# Designing a minibinder against a HEAT-repeat lyase

The target was a lyase containing HEAT-repeat domain protein from Burkholderiales, and the sequence shown may be a single domain of it.

Target sequence: MQEADNSKIRDLLWLNLQESEDDVRGEALMGLAFRKDKRIIPVLLELLDDDCRIFELNAAESIASPLLLERLNTIEKSVAGDDSIDSYWYRCLVDAIAKCSHTHIQEQPSLLGT

Starting binder: SSKALLLYLLFLNGRLGAKELGLSEEEFEEKKAEVDRLVESGESVSSAFRRVFGEYFPFFFFARRR

Backbone model:
């Protein structure tokens, strides 16, 4: 999807990270992630945990930053093998790790061998 | 309102669907095609969205041009 992206749109999305309605905040986060606005990386580090919403996992997948890997891997380790974890949620977590790892691998070509 | 804002954010992100508006899939696709035609003719995305979907955002979007 080639959606509009300019400073006015990003300012609107950024402002809405502070809205009281959860769905508005989540959609604003997704919008900044789709547009690769790296300002959301510290926000994601605060929000990502083993009980976070799908919004946070999808945003992490979309921004695809290796700066999120330590947190995402910690979460995955804490929930691995737990049959009570929702399977769709877990798949979103794995997808986010994969995207962030792909970026990391390109920065460190020997990662798979080390 | 928060509802109208959510629907516009969903649209900006390519995530607005028929169910959010109480439309059939066919009706929704027709409205999306109309937005595309208006944008192709030179309208801004926000203006085209407001014209086609404005009945779901009656006052909020129209007031943004103060």
């Amino acid at each position: 999807m080639q959606e509009a992206d300019n400073s006015k749109i990003r300012d609107l999305l950024w402002l809405n990270l502070q809205e009281s309605e959860d769905d508005v905040r989540g959609e604003a986060l997704m919008g900044l992630a789709f547009r690769k606005d790296k300002r959301i990386i510290p926000v994601l580090l605060e929000l990502l945990d083993d009980d976070c919403r799908i919004f946070e996992l999808n945003a992490a997948e979309s921004i695809a930053s290796p700066l999120l890997l330590e947190r995402l891997n910690t979460i995955e380790k804490s929930v691995a093998g737990d049959d009570s974890i929702d399977s769709y949620w877990y798949r979103c977590l794995v997808d986010a790790i994969a995207k962030c790892s792909h970026t990391h691998i390109q920065e460190q070509p020997s990662l798979l061998g080390t | 309102s928060s509802k109208a804002l959510l629907l516009y954010l969903l649209f900006l992100n390519g995530r607005l669907g028929a169910k959010e508006l109480g439309l059939s899939e066919e009706e929704f696709e027709e409205k999306k095609a109309e937005v595309d035609r208006l944008v192709e003719s030179g309208e801004s995305v926000s203006s085209a969205f407001r014209r086609v979907f404005g009945e779901y955002f009656p006052f909020f979007f129209f007031a943004r041009r103060r």

All structures and binding effects here were predicted from computer models of the interface, and none was measured.

## The binder's first helix

Trial 1 changed binder Leu6 to Val and Phe11 to Tyr, with the starting design as the reference. Leu6 lay against target Asp23, Val24 and Glu27, while Phe11 had no regular partner on the target. The pair was predicted to make a much looser binder, and both changes were dropped. The variant could not be placed reliably on the target. Valine is shorter than leucine and less comfortable in a helix, but the tyrosine could also have been responsible.

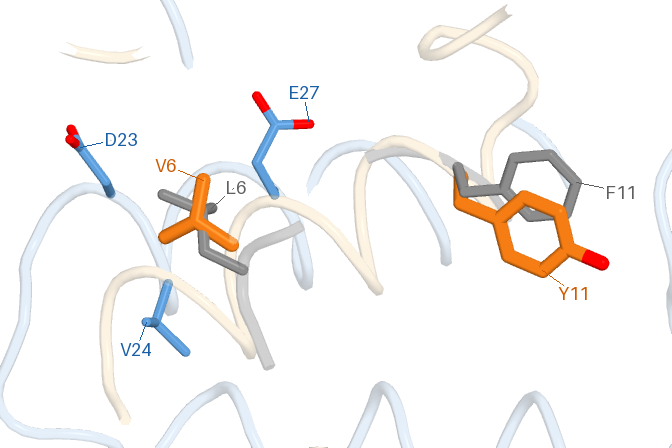
Binder Leu6 to Val and Phe11 to Tyr, with old side chains in gray, new ones in orange, and target Asp23, Val24 and Glu27 in blue. Only one of the repeated predictions is pictured each time, with dashes for its possible hydrogen bonds; a bond that most other predictions lack is treated as absent in the text.

Trial 2 changed binder Leu10, which rested on target Glu27, to Ile. Predicted binding worsened, so leucine stayed. Ile10 still met Glu27, but binder Asn13 lost its packing on target Phe34, and binder Arg15 lost its packing on Glu27 and Phe34. Isoleucine branches at the beta carbon, right beside the backbone, and that shape may have unsettled the end of the helix.

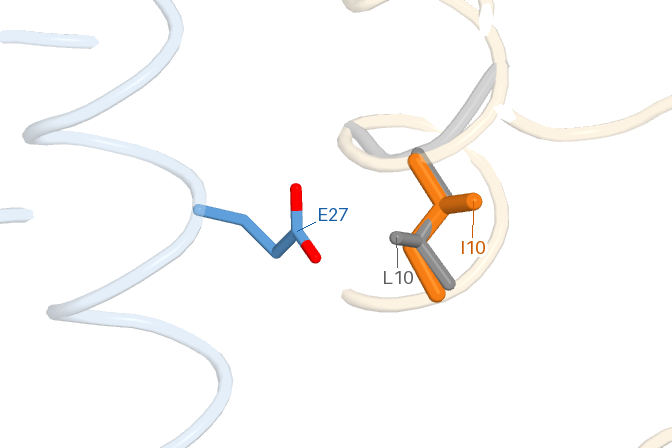
Binder Leu10 to Ile, beside target Glu27.

Trial 3 changed binder Asn13 to Leu. The asparagine hydrogen-bonded to target Glu27, including its backbone, and to Arg35, while leaning on Phe34. Modelled binding strength seemed far lower than for the reference, and the change was discarded. No dependable bound arrangement emerged. Leucine is close to asparagine in size but its side chain cannot hydrogen-bond, so it probably left the target's polar groups unsatisfied.

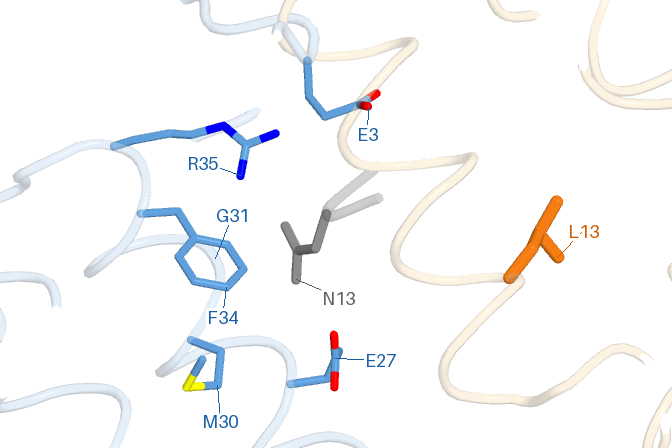
Binder Asn13 to Leu, laid onto the earlier pose, with target residues including Glu27, Phe34 and Arg35.

Trial 4 changed binder Tyr8 to Trp and Leu9 to Val. Tyr8 touched target Leu12, and Leu9 nestled against target Asn16, Glu27 and Ala28. Together the changes likely made the binder far looser in the model, and neither was kept. The variant's position on the target was too uncertain to read contacts from. Tryptophan may have been too bulky, or valine too short to fill leucine's place.

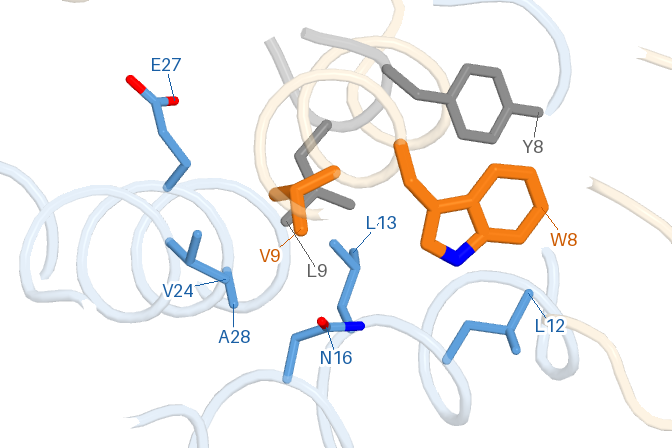
Binder Tyr8 to Trp and Leu9 to Val, with target residues including Leu12, Asn16, Glu27 and Ala28.

## The face toward the target's N-terminal region

Trial 5 changed Val45, in the binder's third helix, to Tyr. The valine only grazed target Ala4. Predicted binding improved, and this variant became the reference. Tyr45 packed against target Ala4 and Ile9. Its long aromatic side chain apparently bridged a gap that valine could not, covering nonpolar surface outside the first helix's main contacts.

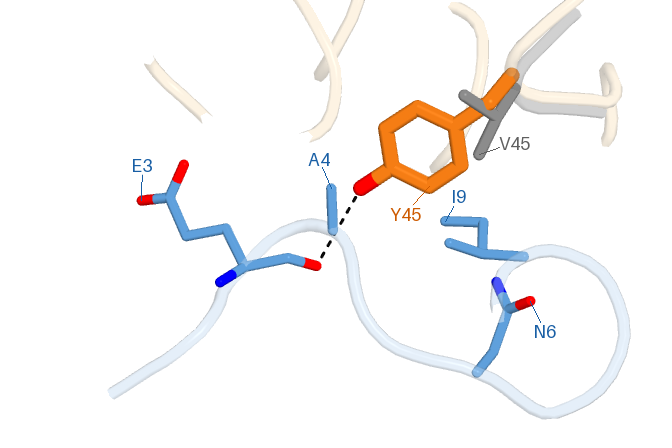
Binder Val45 to Tyr, with the old binder laid onto the new pose, near target Glu3, Ala4, Asn6 and Ile9.

Trial 6 changed binder Tyr8, still resting on target Leu12, to Leu. Computed binding strength seemed higher than for the reference, so Leu8 was carried forward with Tyr45. Leu8 itself only brushed target Leu12, and binder Leu9 lost contact with that residue. However, binder Leu5 gained packing on target Asn16, while Tyr45 left target Ala4, packed on Lys8 and hydrogen-bonded to Asn6. Removing the ring may have let these neighbours settle more favorably.

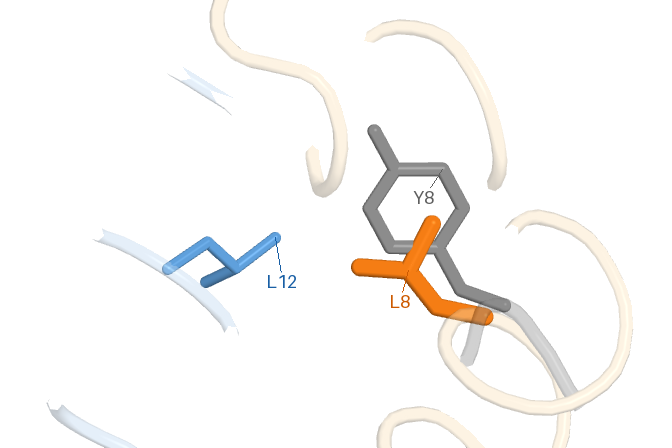
Binder Tyr8 to Leu, beside target Leu12.

Trial 7 changed binder Leu5 to Met and Asp36 to Glu. Leu5 touched target Asn16, Glu19 and Val24, whereas Asp36, in the second helix, had no lasting target contact. The pair was predicted to make a tighter binder and became the new reference. Met5 lay on target Leu12 and Asn16, Glu36 just reached target Ala4, and binder Leu9 regained target Leu12. Flexible methionine may have fitted this surface well, and glutamate generally suits helices better than aspartate, but neither change could be credited separately.

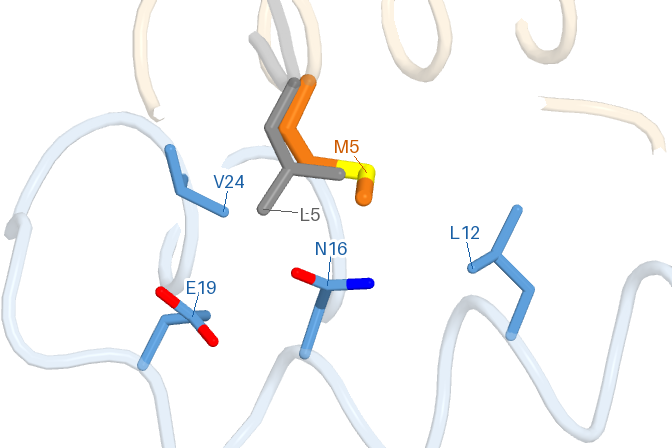
Binder Leu5 to Met, with target Leu12, Asn16, Glu19 and Val24.

## Around target Glu27 and on the binder's outer surface

Trial 8 changed binder Leu10 to Met and Phe62 to Pro. Leu10 sat on target Glu27, and Phe62, in the third helix, made no consistent target contact. Predicted binding held, and the reference was retained. Met10 kept the Glu27 contact and Pro62 stayed off the target, although binder Arg15 lost its packing on target Phe34. Proline disrupts helices, but so near the chain's end it may have mattered little.

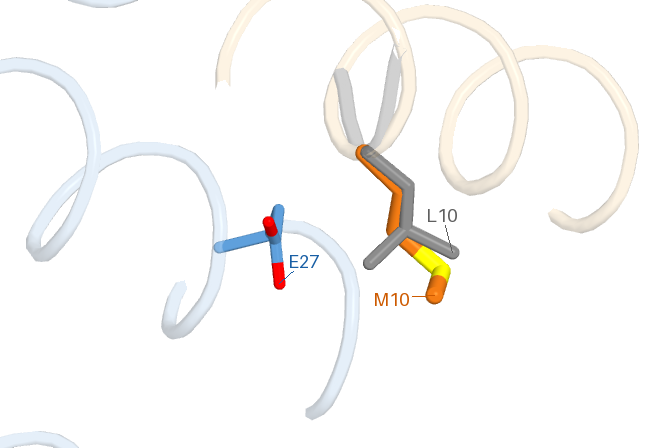
Binder Leu10 to Met, with target Glu27.

Trial 9 changed binder Leu10, the neighbour of target Glu27, to Met on its own. Modelled binding strength seemed level with the reference, which stayed in place. Met10 again packed on Glu27. Leucine and methionine are both unbranched at the beta carbon, so the earlier loss with isoleucine probably reflected side-chain shape.

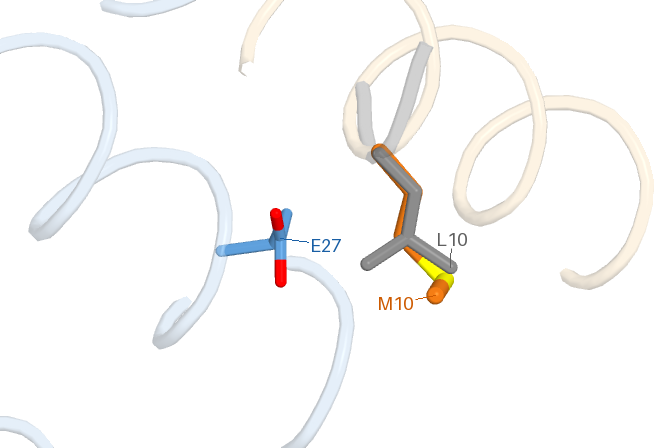
The single change of binder Leu10 to Met, beside target Glu27.

Trial 10 changed binder Glu55, a third-helix residue with no regular target partner, to Lys. This likely left the modelled binder neither tighter nor looser, and it was not adopted. Lys55 also made no steady contact, and binder Arg15 slipped off target Phe34. The reversed charge was presumably too far from the target to matter.

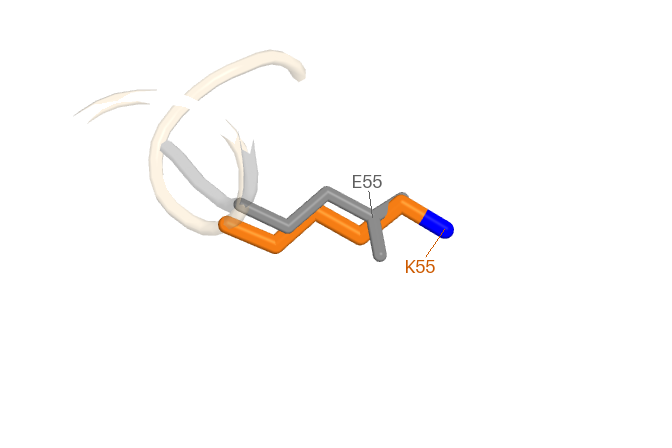
Binder Glu55 to Lys, with no target residue close enough to draw.

Trial 11 changed binder Asn13 to Asp, at the site that hydrogen-bonded to target Glu27 and Arg35 and touched Phe34. Predicted binding worsened sharply, so asparagine stayed. Asp13 kept Phe34 and formed a salt bridge with Arg35, but it put a negative charge next to Glu27. Binder Leu9 lost its packing on target Asn16 and binder Arg15 its packing on Glu27, while binder Leu12 gained a backbone hydrogen bond with target Ala4. Repulsion probably outweighed the gains. Like leucine, charged aspartate also lacks the side-chain donor that asparagine offered Glu27.

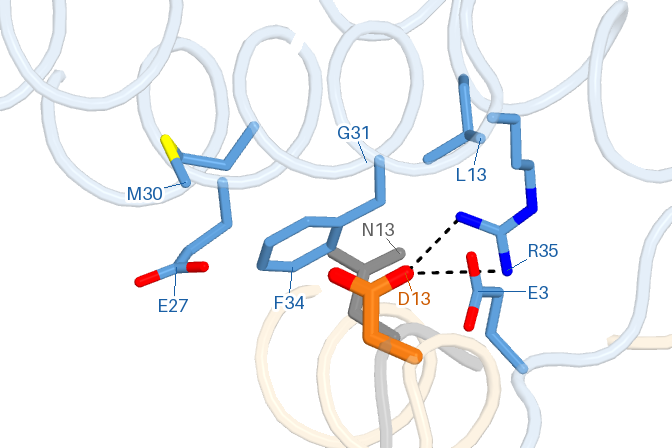
Binder Asn13 to Asp, with target residues including Glu27, Phe34 and Arg35.

Trial 12 changed binder Leu6 to Phe and Val39 to Ile. Leu6 contacted target Asp23 and Glu27, and Val39 skimmed target Lys8. Computed binding strength seemed about equal to that of the reference, and neither change was kept. Phe6 added target Val24 to leucine's contacts, but Ile39 had no steady partner and binder Leu8 drew away from target Leu12. Position 6 appeared to have room for a ring, though small gains and losses may have cancelled.

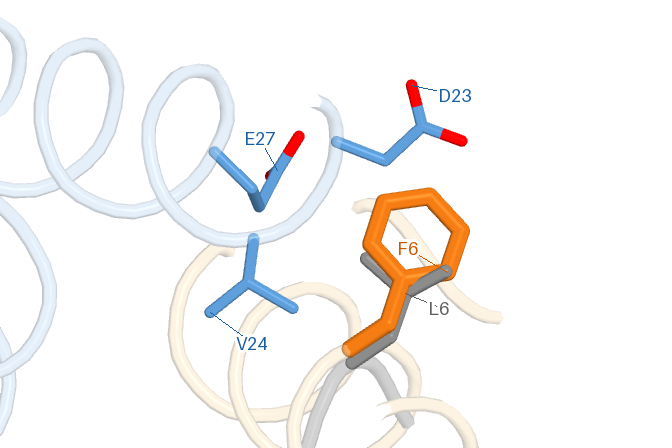
Binder Leu6 to Phe, with target Asp23, Val24 and Glu27.

Trial 13 changed binder Arg15, in the loop after the first helix, to Lys. Arginine packed on target Glu27 and Phe34 and made a salt bridge with Glu27. The change was predicted to make the binder neither tighter nor looser, and Arg15 remained. Lys15 preserved the packing and salt bridge with Glu27 but lost Phe34. This suggested that the charge pairing mattered more than contact with the ring.

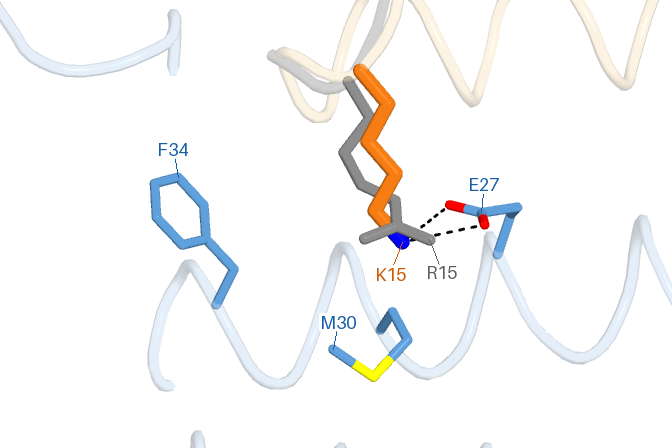
Binder Arg15 to Lys, with target Glu27, Met30 and Phe34.

## The interface rim and nearby loops

Trial 14 changed binder Ser2, which touched target Glu21 at the start of the first helix, to Asn. Predicted binding held steady, and serine was retained. Asn2 kept the contact and added a hydrogen bond to Glu21. At an exposed edge, such a bond probably earns little because it replaces bonds to water.

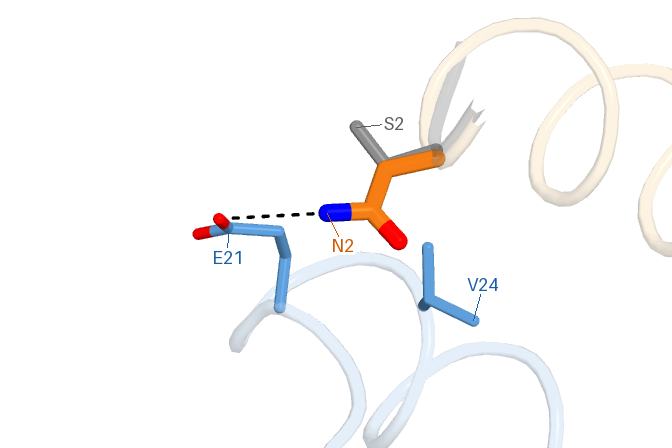
Binder Ser2 to Asn, with target Glu21 and Val24.

Trial 15 changed binder Glu43, a loop residue in marginal contact with target Lys8, to Met. Modelled binding strength seemed on a par with the reference, so the change was set aside. Met43 had no consistent target contact. Although glutamate and lysine carry opposite charges, this distant pair apparently contributed little.

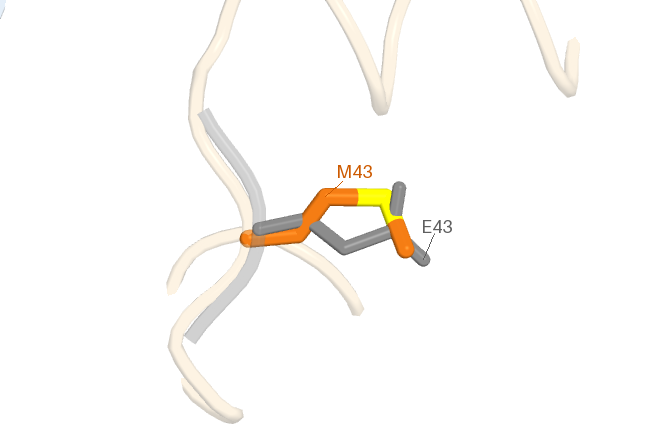
Binder Glu43 to Met, with no target residue near enough to show.

Trial 16 changed binder Lys32, in the second helix and without a steady target contact, to Tyr. This was predicted to make a much looser binder, and lysine stayed. Tyr32 did not engage the target either, yet the binder shifted. Binder Arg15 lost its salt bridge and packing with target Glu27, binder Leu8 left target Leu12, and binder Leu16 moved onto target Ala4 and Arg35. The contacts did not explain the shift, though the ring may have disturbed the binder's own packing.

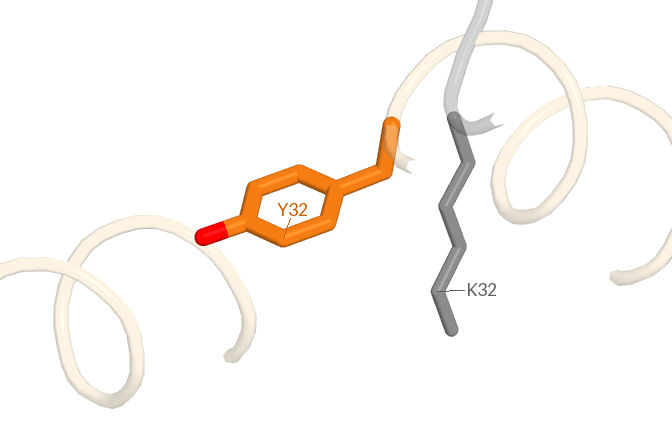
Binder Lys32 to Tyr, with the old binder laid onto the new pose and no target residue close enough to draw.

Trial 17 changed binder Glu43, at the fringe of target Lys8, to Leu. Predicted binding was essentially unchanged, and the reference stood. Leu43 made the same faint contact with Lys8. As with methionine, a nonpolar side chain seemed to find little to cover here.

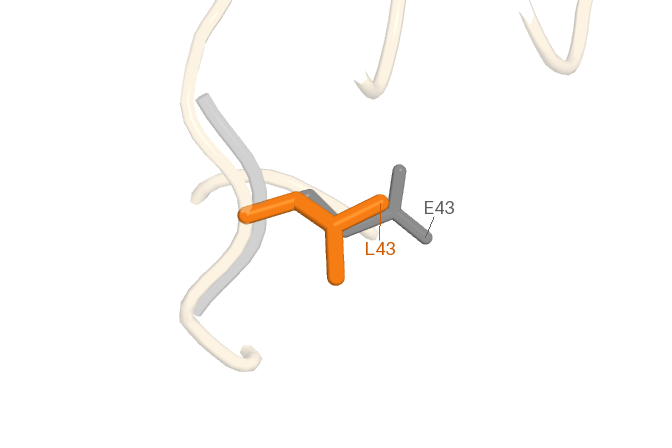
Binder Glu43 to Leu, with no target residue within drawing range.

Trial 18 changed binder Met5, which lay on target Leu12 and Asn16, to Thr. Computed binding strength seemed level with the reference, and methionine was kept. Thr5 only grazed target Asn16 and Val24. Methionine's fuller packing therefore looked dispensable, another reason not to assign it the gain in trial 7.

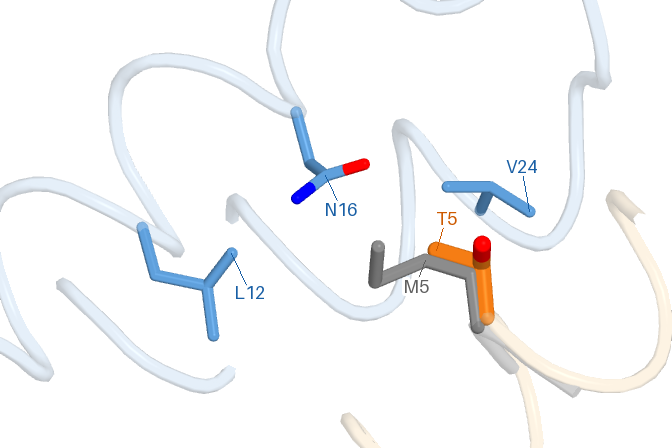
Binder Met5 to Thr, with target Leu12, Asn16 and Val24.

Trial 19 changed binder Gly14, just past the first helix and in slight contact with target Glu3, to Ala. The change likely made the modelled binder far looser, and it was discarded. Ala14 had no steady target contact, and the binder moved much as it had with Tyr32. Binder Arg15 lost its salt bridge and packing with target Glu27, binder Leu8 left target Leu12, and binder Leu16 came to rest on target Ala4, Phe34 and Arg35. Glycine permits backbone angles that alanine disfavors, and this turn may have needed them to position Arg15.

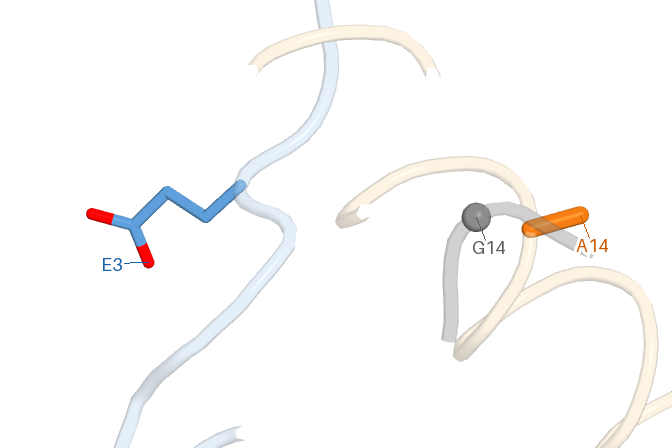
Binder Gly14 to Ala, near target Glu3.

## The complete interface

The best design was the reference established in trial 7, carrying Leu5 to Met, Tyr8 to Leu, Asp36 to Glu and Val45 to Tyr. It was predicted to bind far better than the starting design, with a confidently modelled interface.

Final binder: SSKAMLLLLLFLNGRLGAKELGLSEEEFEEKKAEVERLVESGESYSSAFRRVFGEYFPFFFFARRR

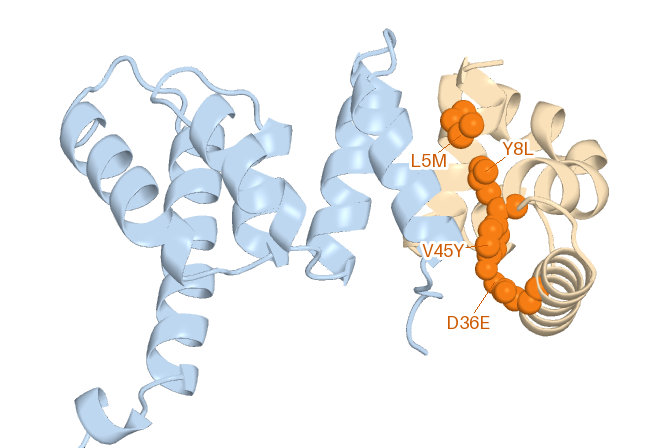
The whole final complex, with the target in pale blue, the binder in pale orange, and side chains that differ from the start as orange spheres.

The predictions favored an interface centred on target Glu27. Binder position 13 needed a neutral amide, asparagine, able to hydrogen-bond with both Glu27 and target Arg35. Beside it, they favored glycine at binder position 14 and arginine or lysine at 15 to pair with Glu27.

Nonpolar side chains on the binder's first helix surrounded that polar centre. The models accepted leucine or phenylalanine at position 6 and leucine or methionine at 10. Leu9 lay on target Leu12, Asn16, Glu27 and Ala28, while binder Leu12 covered target Ile9 and made a backbone hydrogen bond to Arg35. Predicted gains came from leucine in place of tyrosine at binder position 8, and from tyrosine at 45, which reached target Asn6, Lys8 and Ile9. Binder positions 2, 5, 43 and 55 tolerated the alternatives tried.

The predictions argued against a nonpolar or acidic residue at binder position 13, beta branching at 10, alanine at 14 and tyrosine at 32. Valine at 6 or 9 also deserved caution, although each was tested only alongside another change.